Side-chain swaps in a minibinder against a Bacteroidota PepSY-like protein

The target is a beta-lactamase-inhibitor-like PepSY-like domain-containing protein from Bacteroidota.

Target sequence: MKKIMITLAIALSTVVAFAGEEKVAPKVLNAFNTEFSTAKEVEWTIGSDHYMATFTYNGGYLFAYYTPDGELMGLTRYISPDALSMNLQSSLKKNYGDFWVSDLFEVAKNGGTDYYITLENADKKIVLHSDGSKDWEQFKKVKKA

Starting binder sequence: DRRKLLIGAAIAFALFASDEEAERALRELERRLAEGDDDLDDEERDVYEYFASMLRVRLEEERNQ

Co-folded model of the target and the binder:
Amino acid sequence: MKKIMITLAIALSTVVAFAGEEKVAPKVLNAFNTEFSTAKEVEWTIGSDHYMATFTYNGGYLFAYYTPDGELMGLTRYISPDALSMNLQSSLKKNYGDFWVSDLFEVAKNGGTDYYITLENADKKIVLHSDGSKDWEQFKKVKKA
Amino acid sequence: DRRKLLIGAAIAFALFASDEEAERALRELERRLAEGDDDLDDEERDVYEYFASMLRVRLEEERNQ
């Protein structure tokens, strides 16, 4: 975690701070501890209008986003492709059969659930996005192999 | 897993940060990416590019609304 914190802190040092639990608003801590009482390896970041907890839960990574008043804005989590709807799974097999899945994140928020998947093969790496109701769309990415 | 933690945090920030925070973060990411890769390993550069891409899409959508 230390090297990860350095990487993000350098890029984001003007907008967020990594913080100990003692710097997190009590309403946010109470909400978090109530909902995720079994969370492990919890790390907090503090932004101008939000608090974010990064933690492990049932073997997966979760990212919970709170207003200063303790309202959960959204929950991002790492998921298996098997958790996708059958339409989204079939679309990956049909249109990207020569790629493997490197990572897949689900973002649950007001207004629905979004997905971000990274697909990779020997030649390239691409990121796709779906709002859960529409088919996958390429998410523009500058990186070249 | 370092990549999963970094990408998850980047998605989190890009989707939920304020417009001002998003604009500042994108400027800083673009500056660091433009400096070359002397200080960034391949994984760090990939994360920064992913993060910048998320912020660009978000900020472009906001300008068009």

All structures and binding changes here are computed from models of the complex, and none is measured.

Mutant 1. The binder swaps G8W and D41Y are predicted to be severely damaging relative to the starting design, the first baseline. G8, in helix 1, lies just off target F63, T76 and F105, while loop residue D41 has no consistent contact. The mutant cannot be placed reliably on the target, so its contacts are unknown. A plausible cause is that tryptophan needs far more room than the glycine site offers. The baseline is unchanged.

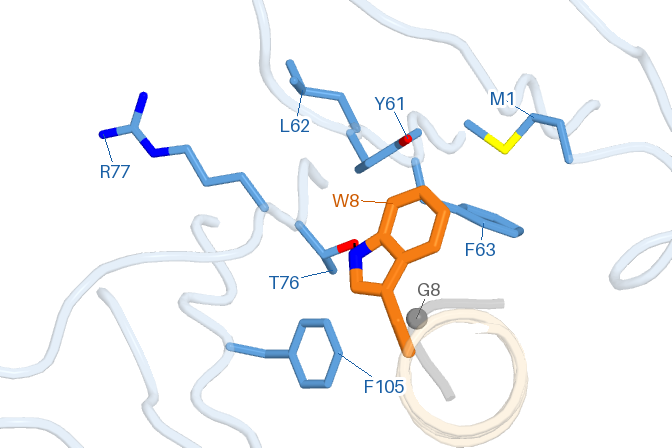
G8W near target F63, T76 and F105, with the old side chain in gray, the new one in orange and target residues in blue. Each close-up shows one of several predicted models, with close polar atoms joined by dashes; the text follows the consensus of the predictions, so the two can differ.

Mutant 2. K4A and L15Y, both in helix 1, are predicted to improve binding. A4 keeps the contacts that lysine makes with target Y61 and Y78. L15 touches only target V107, whereas Y15 also reaches K109, D114 and Y116 and hydrogen-bonds to the last two. Tyrosine appears to suit this partly polar strand surface by offering both a broad ring and a hydroxyl, although its effect is not separated from that of K4A. Binder S53 also gains contact with target F139. Both swaps enter the baseline.

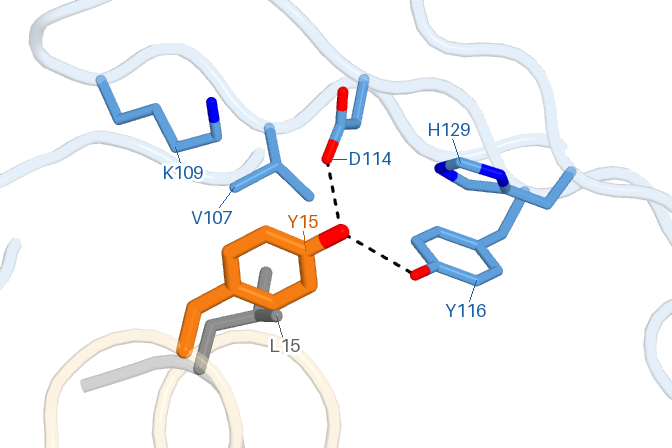
L15Y with target V107, K109, D114 and Y116.

Mutant 3. The combination of R2H, S18T and R32K is predicted to be neutral. In helix 1, H2 stays against target I4 and adds K3, but loses the arginine's hydrogen bond to T7. In helix 2, K32 remains beside target I10 without bonding to its backbone. Loop position 18 only grazes target S48 as either serine or threonine. The lost hydrogen bonds seem to contribute little, perhaps because water can replace them. None of the swaps is kept.

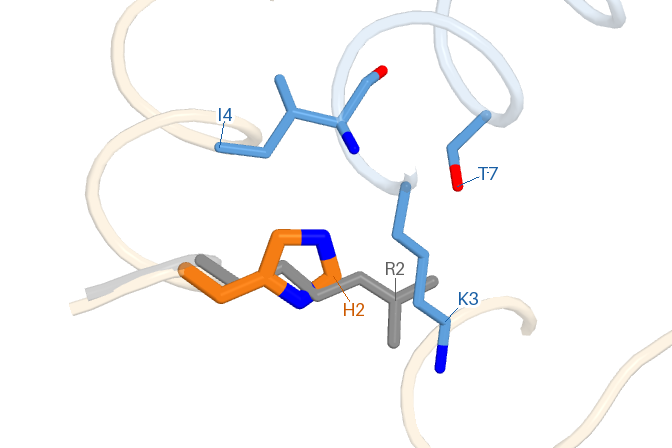
R2H with target K3, I4 and T7.

Mutant 4. E21N and D46V are predicted to be tolerated, with no clear gain. E21, in helix 2, rests on target V15 and hydrogen-bonds to S48 and H50. Asparagine keeps V15 and bonds to S48 and D49 instead. In helix 3, V46 trades a salt bridge with target K125 for a nonpolar contact with V142. Each site exchanges one interaction for another, which may explain the even result, and the baseline stands.

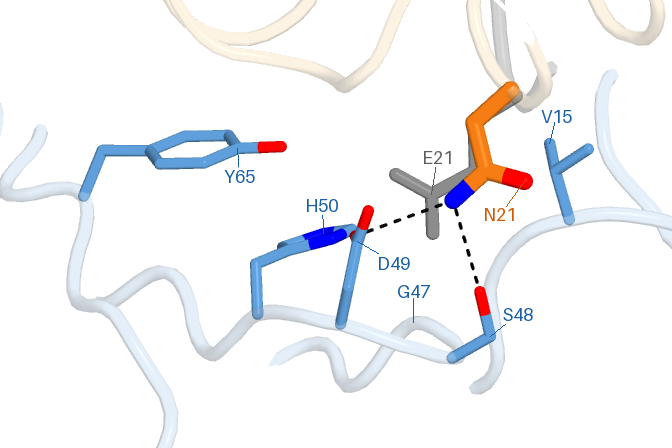
E21N with target V15, S48, D49 and H50.

Mutant 5. The calculation strongly disfavors L6W, I11Q and Y15F, all in helix 1. L6 lies along target I4, T7 and L8, but tryptophan only brushes L8 and E43. Q11 retains target F105 and gives up the isoleucine's contacts with T76 and Y116. F15, lacking the hydroxyl, loses the hydrogen bonds to target D114 and Y116 and sits against Y116 and F139 as the whole binder shifts. Weakening neighboring anchors on the target's strands probably unseats the helix, though no single swap can be blamed. All three are discarded.

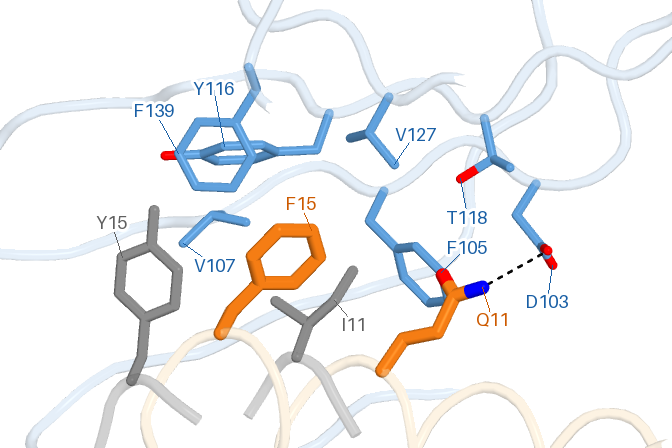
Y15F and I11Q with target F105, V107, Y116 and F139.

Mutant 6. R3Y and R24P leave predicted binding essentially unchanged. Y3, in helix 1, still touches target D103 but cannot form the arginine's salt bridge. It also removes a positive charge from beside target K125, so a lost attraction may be offset by a relieved repulsion. In helix 2, P24 keeps target V15 and loses a hydrogen bond to the T14 backbone. Neither swap is adopted.

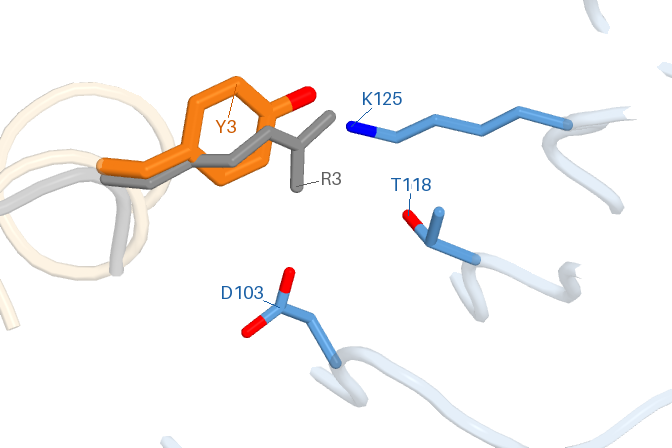
R3Y with target D103, T118 and K125.

Mutant 7. G8W, F16Y and R24H are predicted to be highly deleterious, and the model finds no dependable binding arrangement. In the baseline, F16 of helix 1 fits among target Y65, M73, G74, V107 and K109, and R24 bonds to the target's T14 backbone. G8W is the swap shared with mutant 1, which strengthens the inference that position 8 has no room for a large ring. F16Y and R24H cannot be judged in its presence, and the baseline is retained.

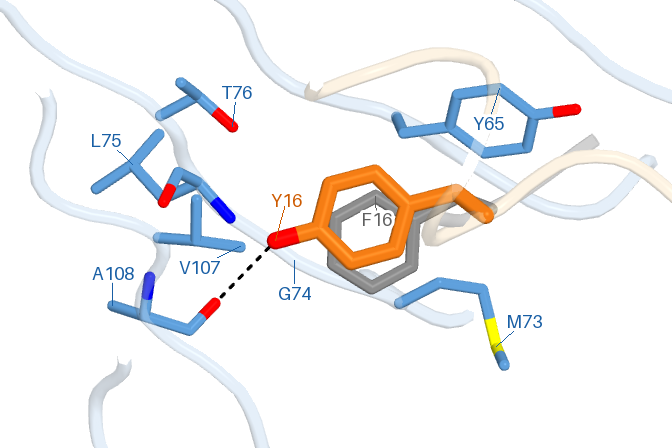
F16Y with target Y65, M73, G74 and V107.

Mutant 8. Together, I11T, F16N and Y50F are predicted to impair binding. T11 holds target F105 but loses T76 and Y116, and N16 keeps only target Y65 from the phenylalanine's broad pocket. In helix 3, position 50 moves from target V127 to F139. The short, polar replacements in helix 1 probably leave nonpolar target surface uncovered, although Y50F may also contribute. The mutant is set aside.

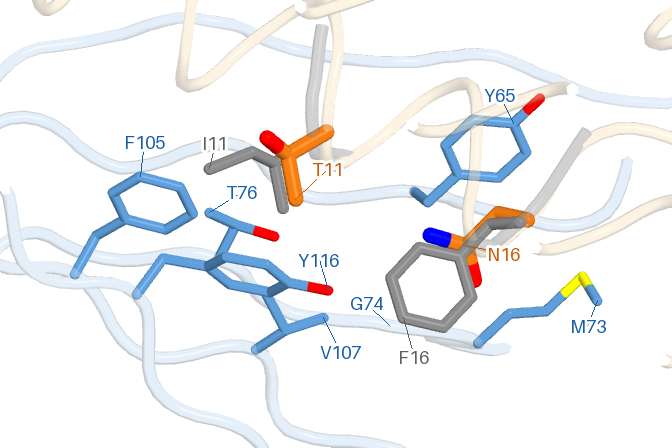
F16N and I11T with target Y65, M73, T76, F105 and Y116.

Mutant 9. E21I and M54L are favored by the calculation. I21 gives up the glutamate's hydrogen bonds to target S48 and H50 and makes only glancing contact. In helix 3, L54 meets the same target rings as methionine, Y116 and F139. Elsewhere, binder S18 bonds to target D49, binder L29 reaches target L12, and binder R32 bonds to the target's A11 backbone. The contacts at the swapped sites do not explain the gain, although the less flexible leucine may fit the rings better. This mutant becomes the baseline.

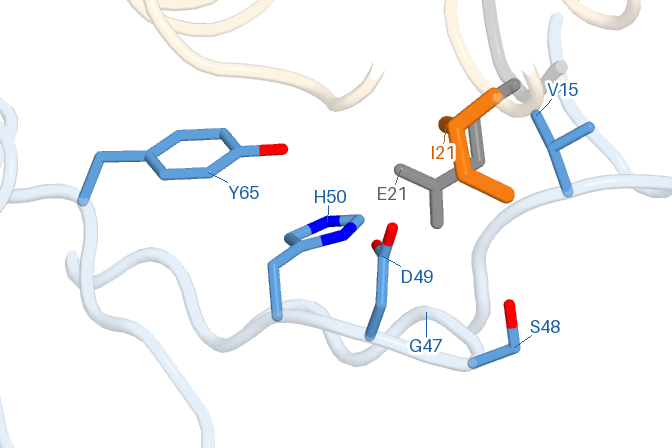
E21I with target V15, S48, D49 and H50.

Mutant 10. The reversion I21E, paired with E44V, is predicted to be neutral. E21 recovers its hydrogen bonds to target S48 and H50, while the bond from binder S18 to target D49 disappears. V44, in helix 3, settles against target T7, which glutamate scarcely reaches. Unless the swaps cancel, position 21 matters little, pointing indirectly to M54L as the useful swap in mutant 9. The baseline keeps I21 and E44.

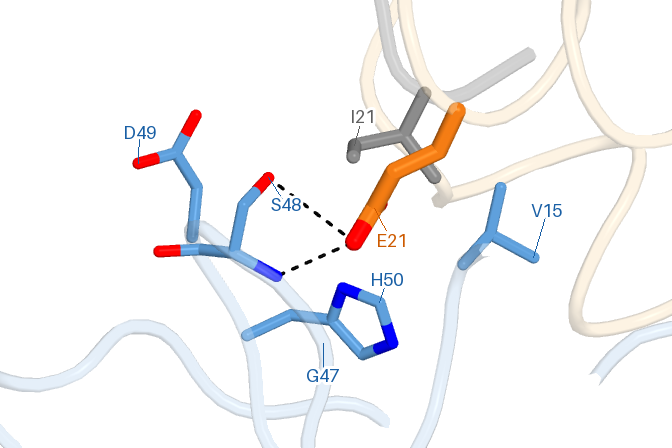
I21E with target V15, G47, S48 and H50.

Mutant 11. A17H and L29I are predicted to be deleterious. A17, in the loop after helix 1, bonds through its backbone to target Y65, and histidine contacts and hydrogen-bonds to both H50 and Y65. In helix 2, however, I29 loses the leucine's contact with target L12, and binder L5 and F13 lose target F63 and V16, respectively. The new polar contacts may not repay the looser nonpolar fit, but the responsible swap is not identified. Neither is carried forward.

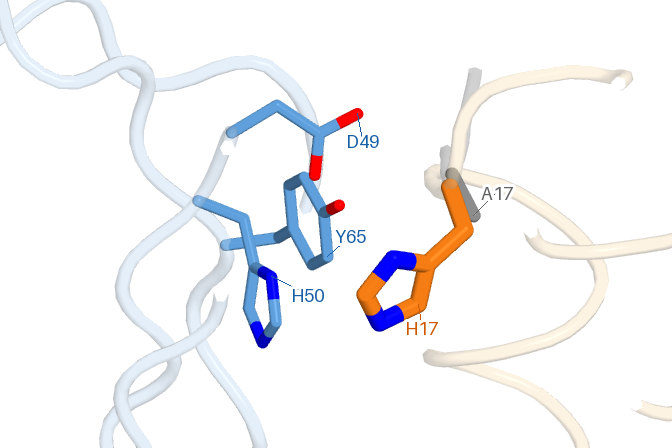
A17H with target D49, H50 and Y65.

Mutant 12. L6G and E44N are predicted to be tolerated without improving binding. Glycine removes nearly all of the leucine's contact with target I4, T7 and L8, while N44 gains a hydrogen bond to T7. Binder L29 again loses target L12, so that loss alone is unlikely to explain mutant 11. L6 appears dispensable despite its contacts, unless N44 compensates for it. The baseline stays as it is.

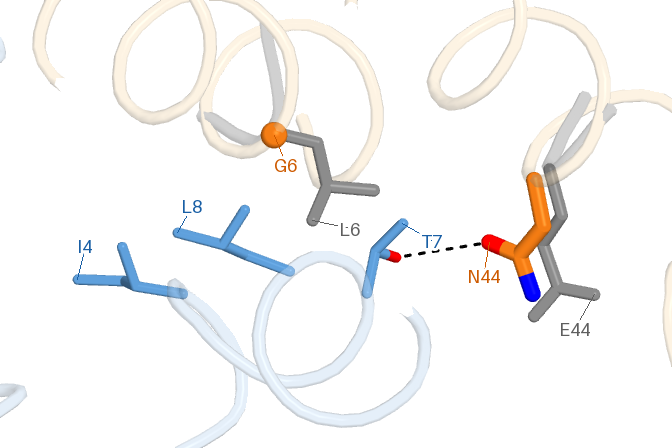
L6G and E44N with target I4, T7 and L8.

Mutant 13. The calculation neither favors nor disfavors L5I with F16Q. In helix 1, I5 keeps target I4 and Y61 and exchanges F63 for M1. Q16 loses target G74, V107 and K109, but still spans Y65 and M73 and adds a hydrogen bond to the M73 backbone. An aromatic ring is therefore not essential here in the model. Glutamine is one carbon longer than the asparagine of mutant 8, and that reach may let its amide make up for lost nonpolar contact. The baseline retains L5 and F16.

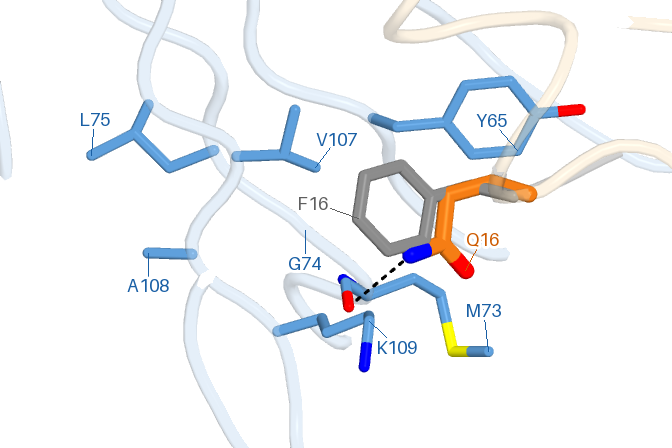
F16Q with target Y65, M73, G74, V107 and K109.

Mutant 14. L5Q, Y48F and F51M are predicted to be advantageous. Q5 stays against target I4 and Y61 and releases F63. In helix 3, F48 meets target A11 as tyrosine does, and M51 keeps the phenylalanine's partners, target L8 and L12. Binder A4 regains target Y61, while the salt bridge from binder D46 to target K125 is lost. These contacts give no clear reason for the gain, though flexible methionine may adapt better to the target's leucines. All three swaps join the baseline.

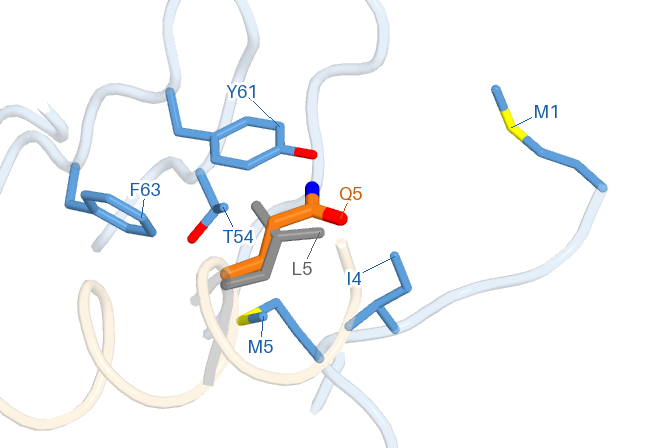
L5Q with target I4, Y61 and F63.

Mutant 15. E28P and E44D are disfavored by the calculation. E28, in helix 2, lies against target L12 and T14 and hydrogen-bonds to T14, whereas proline keeps only a simple contact with T14. D44 touches target T7. Since valine and asparagine appear tolerated at position 44, E28P is the likelier cause. Proline also lacks the backbone amide hydrogen that a helix needs, and may distort this stretch. Both swaps are dropped.

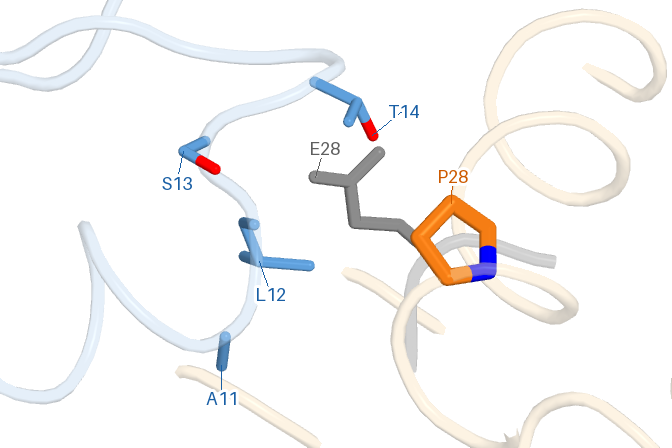
E28P with target A11, L12, S13 and T14.

Mutant 16. Three swaps in helix 3, E44V, Y50I and S53A, are predicted to be damaging. V44 contacts target T7, as in the neutral mutant 10, and A53 keeps the serine's partners, target F139 and K140. I50 holds target V127 but exchanges F139 for V142, and binder E28 loses target T14. The smaller, branched isoleucine may cover the target's strand surface less well than tyrosine, although it is not tested alone. The baseline is kept.

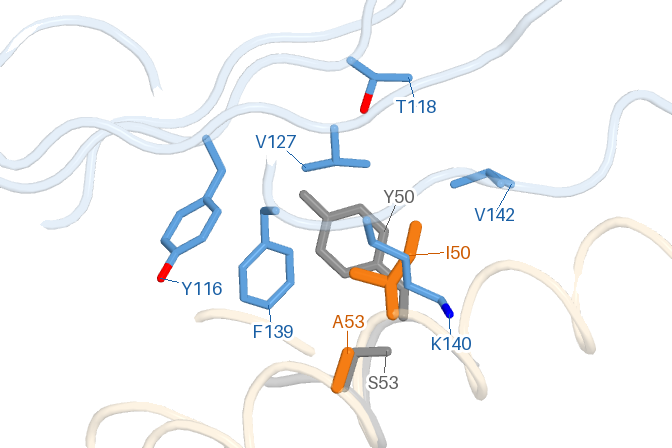
Y50I and S53A with target V127, F139, K140 and V142.

Mutant 17. F13M and F16A, both in helix 1, are predicted to impair binding severely. Position 13 leaves target V16 for L12 and M52, and A16 retains only target Y65. The binder shifts, and its N-terminal D1 and A4 lose target Y61. Like asparagine, alanine fails to reach target M73, which supports a need for length at position 16, though F13M may share the blame. Both phenylalanines remain in the baseline.

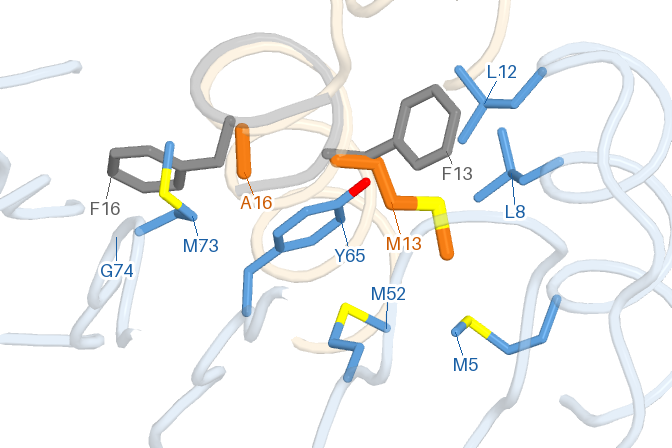
F16A and F13M with target L12, M52, Y65 and M73.

Mutant 18. S18H and L54V are predicted to be deleterious. H18 loses the serine's hydrogen bond to target D49. V54 still touches target Y116 and F139, while binder D1 and A4 lose target Y61. Because the bond to D49 also disappears in the neutral mutant 10, the shorter valine is a reasonable suspect, perhaps filling the space by the rings less fully. The bulk of histidine could also matter. Neither swap is retained.

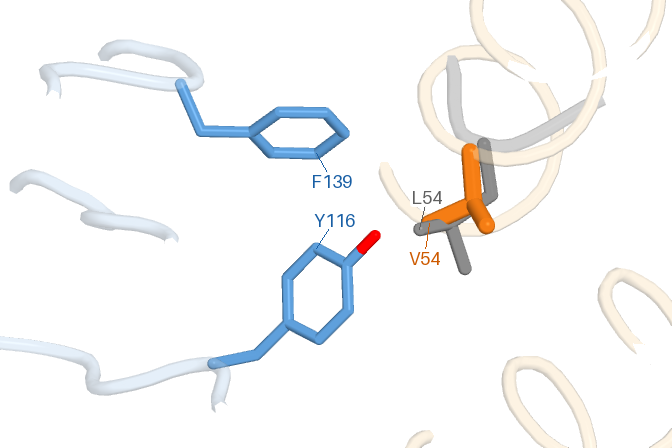
L54V with target Y116 and F139.

The best design is mutant 14, which carries K4A, L5Q, L15Y, E21I, Y48F, F51M and M54L. It is predicted to bind far better than the starting design, and its interface is modelled with confidence.

Final binder sequence: DRRAQLIGAAIAFAYFASDEIAERALRELERRLAEGDDDLDDEERDVFEYMASLLRVRLEEERNQ

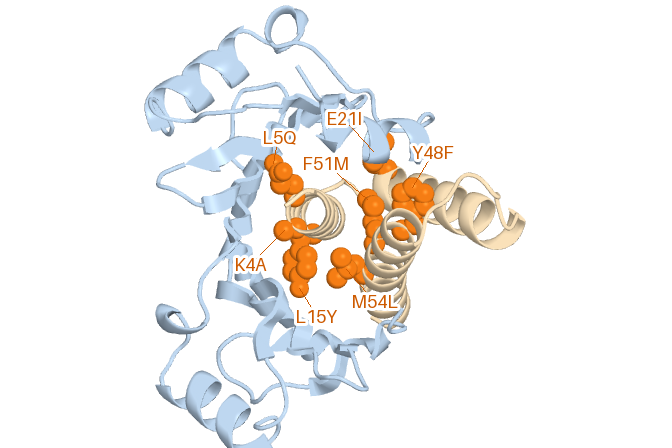
The final complex, with the target in pale blue, the binder in pale orange and side chains that differ from the start as orange spheres.

The predictions favor a binder whose helix 1 lies closely along the target's strands. They point to glycine at position 8, isoleucine at 11 against target T76, F105 and Y116, and tyrosine at 15, bonding to target D114 and Y116. Position 16 appears to need a side chain long enough to span target Y65 and M73, either phenylalanine or glutamine. In helix 3, the favored design places Y50 and L54 against target F139, with F48 and M51 covering target A11, L8 and L12. Helix 2 adds contacts from E28 and R32 to the target's I10–T14 segment.

Peripheral salt bridges and hydrogen bonds from binder positions 2, 3, 21 and 46 appear exchangeable. The calculation argues against tryptophan at 8, polar residues at 11, loss of the hydroxyl at 15, short side chains at 16, proline at 28, isoleucine at 50 and valine at 54. Every mutant combines swaps, so each of these preferences is an inference.